Shaping an antibody against a Serratia ATP-grasp domain-containing protein

A helix-borne tryptophan, with an arginine beside it, marks this site on an ATP-grasp domain-containing protein from Serratia. The binder is an antibody Fv. All structures and binding effects here are computed, and none has been tested by experiment.

Target sequence: MNEKLGIPLKVWNGIEFGSYIEIAQEVQSKSDDTKRWIALYALQKMTEEMKNSVHSYDFIKKSKDFMYCVVDFEIPIRIIEFNDGFDVGDAVNLKYFTADTEDELVSIFKKEGINPELFVPPWRCDYPT

Starting antibody: VH: QVQLQESGPGLVKPSETLSLTCTVSGFSVRNKFLHWVRQAPGKGLEWLGVIRGSSYRKYNTPFTSRLTISVDTSKNQFSLKLSSVTAADTAVYYCAREKHYAISHWGQGTLVTVSS VL: EIVLTQSPDFQSVTPKEKVTITCRASQSVGTSLHWYQQKPDQSPKLLIKHVEDSGSGIPSRFSGSGSGTDFTLTINSLEAEDAATYYCQQHKKYPLTFGQGTKLEIK

The two are predicted to dock like this:
Amino acid sequence: MNEKLGIPLKVWNGIEFGSYIEIAQEVQSKSDDTKRWIALYALQKMTEEMKNSVHSYDFIKKSKDFMYCVVDFEIPIRIIEFNDGFDVGDAVNLKYFTADTEDELVSIFKKEGINPELFVPPWRCDYPT
Amino acid sequence: QVQLQESGPGLVKPSETLSLTCTVSGFSVRNKFLHWVRQAPGKGLEWLGVIRGSSYRKYNTPFTSRLTISVDTSKNQFSLKLSSVTAADTAVYYCAREKHYAISHWGQGTLVTVSS
Amino acid sequence: EIVLTQSPDFQSVTPKEKVTITCRASQSVGTSLHWYQQKPDQSPKLLIKHVEDSGSGIPSRFSGSGSGTDFTLTINSLEAEDAATYYCQQHKKYPLTFGQGTKLEIK
Repeated sequence: MNEKLGIPLKVWNGIEFGSYIEIAQEVQSKSDDTKRWIALYALQKMTEEMKNSVHSYDFIKKSKDFMYCVVDFEIPIRIIEFNDGFDVGDAVNLKYFTADTEDELVSIFKKEGINPELFVPPWRCDYPT
Repeated sequence: QVQLQESGPGLVKPSETLSLTCTVSGFSVRNKFLHWVRQAPGKGLEWLGVIRGSSYRKYNTPFTSRLTISVDTSKNQFSLKLSSVTAADTAVYYCAREKHYAISHWGQGTLVTVSS
Repeated sequence: EIVLTQSPDFQSVTPKEKVTITCRASQSVGTSLHWYQQKPDQSPKLLIKHVEDSGSGIPSRFSGSGSGTDFTLTINSLEAEDAATYYCQQHKKYPLTFGQGTKLEIK
């Protein structure tokens, strides 16, 4: 366990070692016709090219000057059922938060009711890409 | 259903350019990690390169001067060009999609023979 | 460049037996190691991702283990349809590399 963040140490070490740039969790959706994910992006692990590409997600481009971005979004189940290639571009009700320090991340987790112990590598929660 | 399908000439003359297109259905090629891999007859798999978006490209070292990978989001396709080919470039060429750092979906492959 | 060396190159096996294939990396790849199955005249298929996680639709008789430089693919109770060539592949560092392959035949 990362003591400050509350993220499982093995999961956080993957960010630190550069094995992946985001971690995520599938969480209870607000409605029964969507699925919902929360993700944490380590923006310093992304190149400036990736952050500034016209093809990058809006929340990435708008967060580019921060160390971290936390995103919370839903994808309609109808889209999931008809398209196994869905990604964050299909999201509705997307909101995001930026942070430069681990203390700011902890504040986001607390304010938004995010349980950091549930973060996993993106393939362990079928994170949309 | 996710599908990738390679297309292009099966025969290419030495010194010319090998050109292949991968047509994709079941997902958008936009901002996806898309790979080309080849396999010479009776041999193992050789990674050629990857593309993501407008500017992210990585090519295997022997191919950096001859290989170009491109993506066309409007046609939902991505392409390979390999210049100055020789008989050593004869192989089955696969296009493929990466998801979560693993190559999750492969095309059926197309044989390209380099011969006079 | 990270070289992956598989063992054995070839194995002839009896149905229902346990089969073990190894992959050794020339430097650590952490857990960024995947296994693919390629049946004759077919494209490769993702079998095991990230050392131990099943690919989509993969039978439970396939499992993976290891970390760092030493990895193992295990087939419990081999079936005739498992006759194929198996490749390990690393995604720790570009260029991405594959092992030389292990061909399994059924006796």

H: and L: denote the antibody's heavy and light chains, each numbered sequentially, and residues without a prefix belong to the target. Each design is made from the best one so far, called the template.

1. Which is predicted to bind more tightly, the template or H:Asn31→Gln/H:Gly53→Thr/L:His50→Asp/L:Asp53→Glu? The template, by far. There, H:Asn31 hydrogen-bonds to the backbone of His55, which H:Gly53 grazes. In CDR-L2, L:His50 rests against Trp123, while L:Asp53 hydrogen-bonds to it and forms a salt bridge with Arg124. The variant cannot be placed reliably on the target, so its contacts cannot show which mutation does the harm.

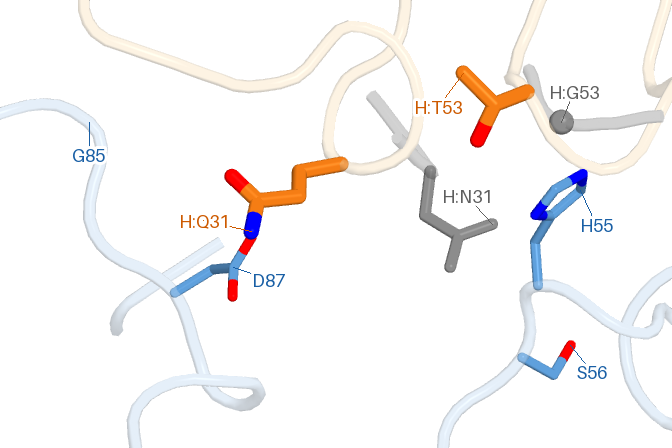
H:Asn31→Gln/H:Gly53→Thr is laid onto the template's pose near His55 and Ser56, with old side chains gray, new ones orange and target residues blue. Only one of the repeated predictions is pictured each time, with dashes for its possible hydrogen bonds; the text counts only contacts that most of the models share.

2. Is predicted binding up, down or flat after H:Phe27→Leu/H:Arg52→Lys/H:Arg97→Tyr/H:Tyr101→Phe? Down. H:Leu27 still meets Gly85 and H:Lys52 settles against Ser53, but CDR-H3 gives up hydrogen bonds to the target backbone, from H:Arg97 to Thr129 and from H:Tyr101 to Ile21. Phenylalanine lacks tyrosine's hydroxyl and also loses the packing against Tyr20. That may contribute, though no mutation is isolated.

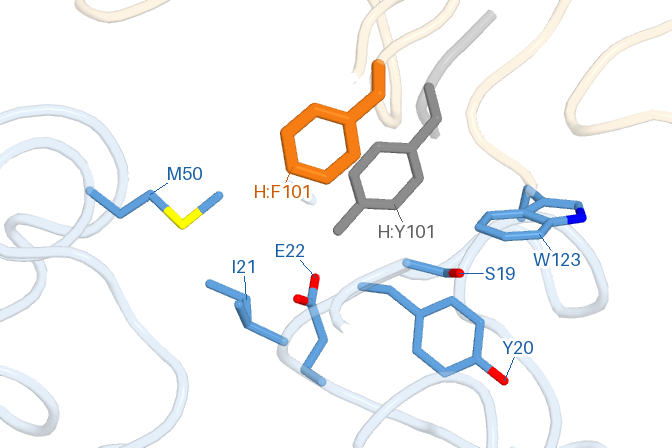
H:Tyr101→Phe is shown with Ser19, Tyr20, Ile21 and Met50.

3. Does H:Phe27→Val/H:Lys99→Thr/H:Tyr101→Thr/L:His50→Glu give better predicted affinity than the template has? No, much poorer. The template sets aromatic rings against Gly85, Tyr20 and Trp123, while H:Lys99 makes only glancing contact. Removing those rings together plausibly strips away packing, but the variant has no dependable pose to confirm this.

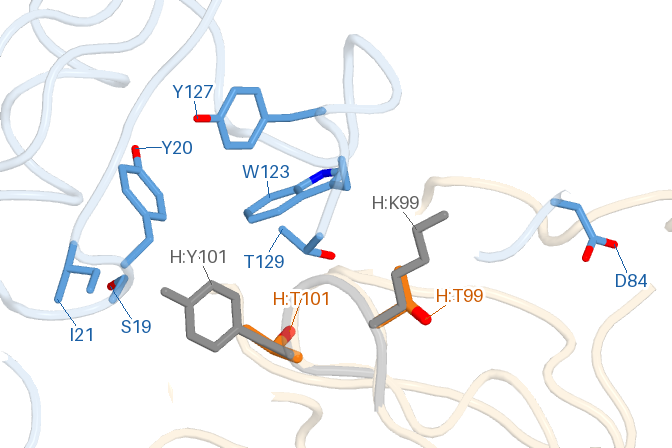
H:Tyr101→Thr/H:Lys99→Thr is laid onto the template's pose near Tyr20, Ile21, Asp84 and Tyr127.

4. If we make L:Thr31→Ile, do we lose predicted affinity? No, we gain it. The threonine in CDR-L1 has no lasting contact with the target, whereas isoleucine lies against Trp123. Its larger, nonpolar side chain probably suits the indole ring. This design becomes the template.

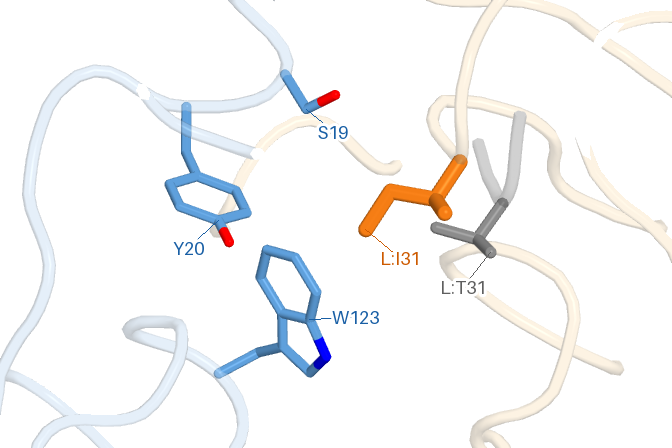
L:Thr31→Ile is shown with Ser19, Tyr20 and Trp123.

5. Is it true that H:Tyr56→Asn would leave binding unaffected? No, binding is predicted to drop sharply. This CDR-H2 tyrosine lies across Glu49 and Met50, while asparagine only brushes Asn52 and Ser53. A short polar side chain apparently cannot replace the ring's broad contact with that helix.

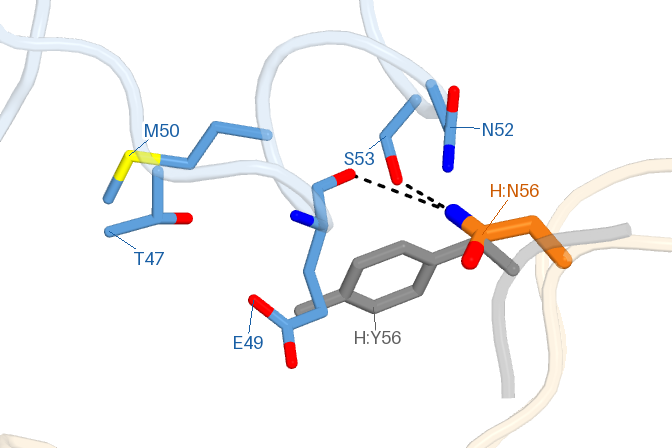
H:Tyr56→Asn is shown with Glu49, Met50, Asn52 and Ser53.

6. Compare H:Gly53→His with the template: which is expected to bind more tightly? Neither; they look equivalent. Glycine hardly reaches His55, while histidine leans on it and hydrogen-bonds to Ser53. The added contacts bring no evident benefit, and glycine stays in CDR-H2.

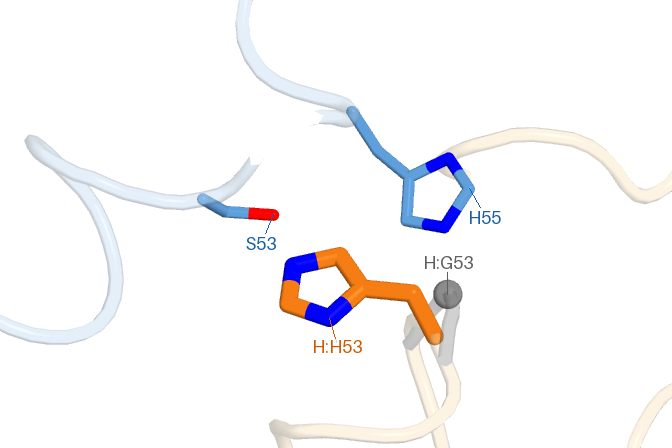
H:Gly53→His is shown with Ser53 and His55.

7. Is modelled binding up, down or flat after H:Lys99→Arg/L:Ile31→Ala/L:Ser32→Leu/L:Asp53→Glu? Far down. H:Arg99 gains salt bridges to Asp84 and Asp126, L:Leu32 meets Ser19, and L:Glu53 keeps the bonds to Trp123 and Arg124. However, L:Ala31 offers Trp123 less surface, H:Lys32 and H:Arg97 let go of Thr129, and H:Tyr101 loses a hydrogen bond to Glu22. These losses may outweigh the gains, but no single mutation can be blamed.

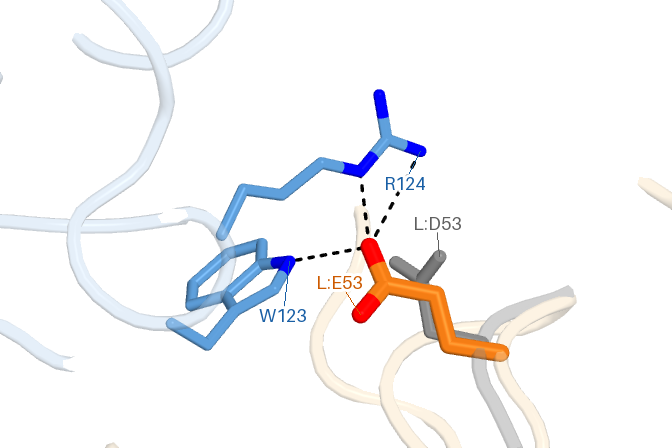
L:Asp53→Glu is shown with Trp123 and Arg124.

8. Does H:Ser54→Glu improve on the template's predicted affinity? No, it is about equal. The CDR-H2 serine skims Val54 and His55. Glutamate hydrogen-bonds to Ser53 but brings its negative charge near Glu49, so the effects may cancel. Serine stays.

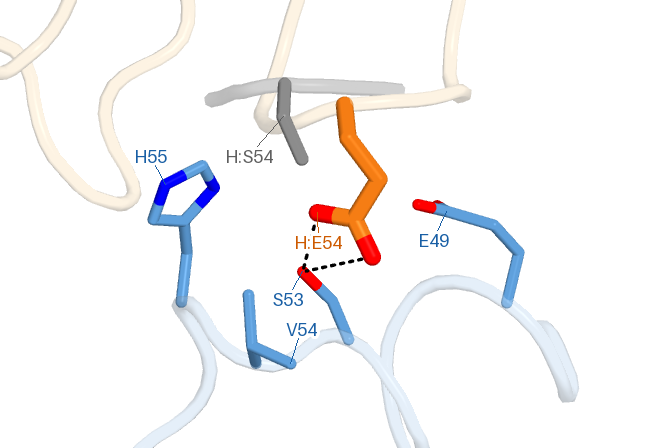
H:Ser54→Glu is shown with Glu49, Ser53, Val54 and His55.

9. If we make H:Arg97→Lys, do we lose affinity? No, the prediction is that it holds. Lysine loses arginine's hydrogen bond to the Thr129 backbone, while H:Val2 gains a backbone bond to Asp84. The lost bond seems either dispensable or compensated. The template is unchanged.

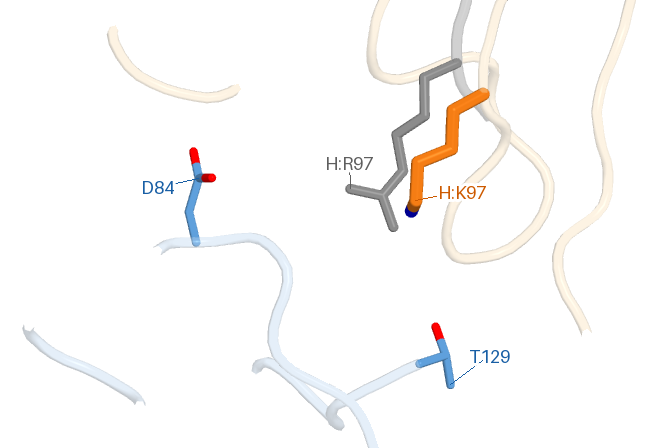
H:Arg97→Lys is shown with Asp84 and Thr129.

10. Is it true that L:Lys92→Leu would leave binding unaffected? No, binding is expected to rise. In CDR-L3, lysine's hydrogen bond to the Phe17 backbone gives way to leucine packing against that residue, which suggests that nonpolar contact is worth more here. H:His100 also gains contact with Asp126, and H:Tyr101 with Glu22. This design becomes the template.

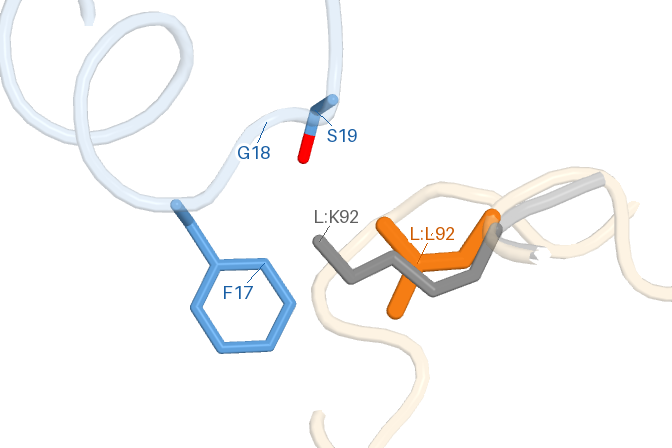
L:Lys92→Leu is shown with Phe17, Gly18 and Ser19.

11. Which is predicted to bind more tightly, the template or H:Arg52→Leu/H:Ser55→Gly/H:Tyr56→Phe/H:Lys58→Arg? The variant. H:Arg58 forms a salt bridge with Glu49, where lysine had no stable contact. H:Phe56 preserves the packing against Glu49 and Met50 without a hydroxyl, and H:Leu52 and H:Gly55 touch the target as lightly as their predecessors. The salt bridge is a plausible cause but is not tested alone. All four CDR-H2 mutations enter the template.

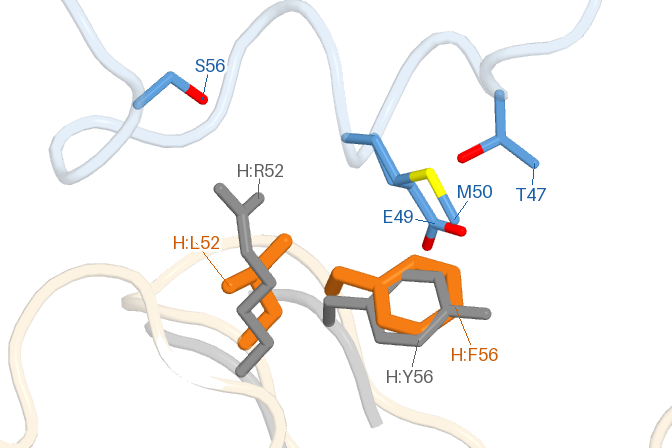
H:Tyr56→Phe/H:Arg52→Leu is shown with Thr47, Glu49, Met50 and Ser56.

12. Is computed binding up, down or flat after L:Lys49→Met? Flat. Either side chain at this framework position rests against Trp123, suggesting that its length matters more than its charge. Elsewhere, H:Arg30 loses a hydrogen bond to His55. Lysine stays.

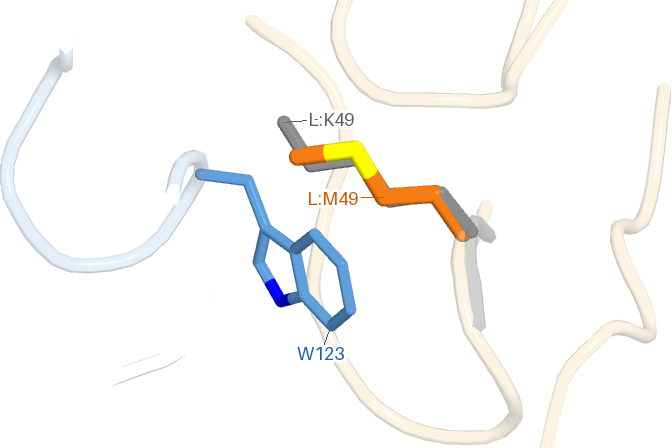
L:Lys49→Met is shown with Trp123.

13. Does H:Ser54→Gly give better predicted affinity than the template has? No, about the same. Both residues only graze Ser53 and His55, and the H:Arg30 bond to His55 again disappears without evident cost. As with glutamate, the position looks tolerant. The template keeps serine.

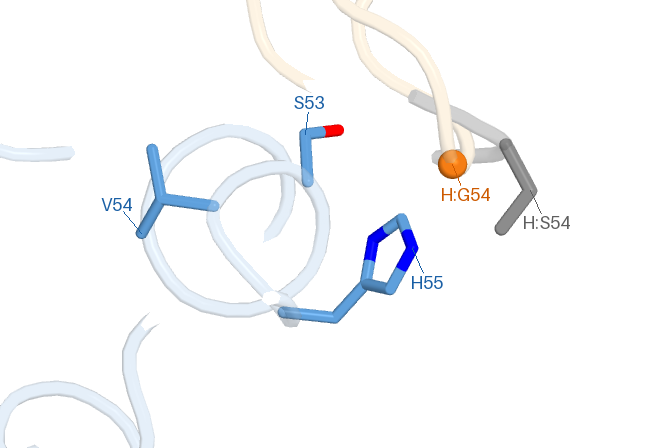
H:Ser54→Gly is shown with Ser53, Val54 and His55.

14. If we make H:Asn31→Leu, do we lose modelled affinity? No, it is kept. The CDR-H1 asparagine hydrogen-bonds to the backbones of His55 and Ser56, whereas leucine lies against Phe86 and Asp87. H:Arg97 also loses its bond to Thr129. The new packing may offset these losses, and the mutation is not carried forward.

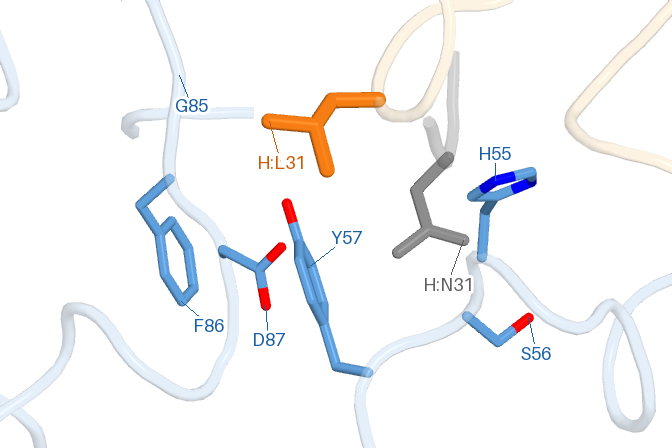
H:Asn31→Leu is shown with His55, Ser56, Phe86 and Asp87.

The best overall is design 11, which carries H:Arg52→Leu/H:Ser55→Gly/H:Tyr56→Phe/H:Lys58→Arg/L:Thr31→Ile/L:Lys92→Leu. It is predicted to bind far better than the starting antibody, and its interface is modelled with confidence.

Final antibody: VH: QVQLQESGPGLVKPSETLSLTCTVSGFSVRNKFLHWVRQAPGKGLEWLGVILGSGFRRYNTPFTSRLTISVDTSKNQFSLKLSSVTAADTAVYYCAREKHYAISHWGQGTLVTVSS VL: EIVLTQSPDFQSVTPKEKVTITCRASQSVGISLHWYQQKPDQSPKLLIKHVEDSGSGIPSRFSGSGSGTDFTLTINSLEAEDAATYYCQQHLKYPLTFGQGTKLEIK

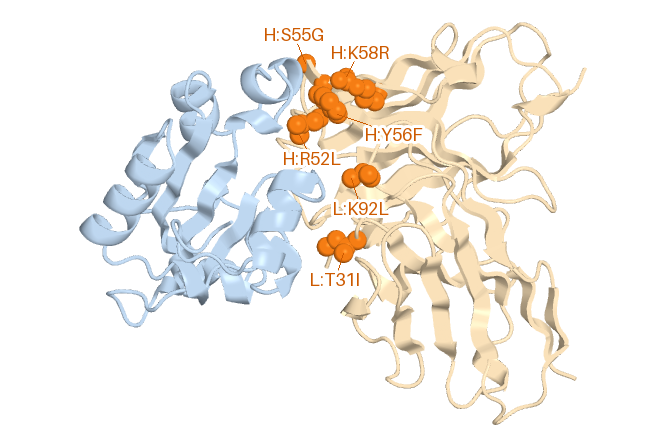
The whole final complex shows the target in pale blue and the antibody in pale orange, with side chains that differ from the start as orange spheres.

The predictions favor nonpolar side chains against the target's aromatic residues: L:Ile31 on Trp123 and L:Leu92 on Phe17. At Glu49 and Met50 they favor an aromatic ring such as H:Phe56, possibly helped by the positive charge of H:Arg58. The best design also retains H:His100 and L:His50 against Trp123, H:Tyr101 along Tyr20 to Glu22, acidic L:Glu52 and L:Asp53 at Arg124, and basic H:Lys32 at Asp87, though none of these is tested alone.

Extra hydrogen bonds to Ser53 bring no predicted gain. The clearest thing to avoid is a small polar residue in place of the ring on Glu49 and Met50. Combined mutations that disturb H:Tyr101, L:His50 or L:Asp53 also lower predicted binding, even when new salt bridges form.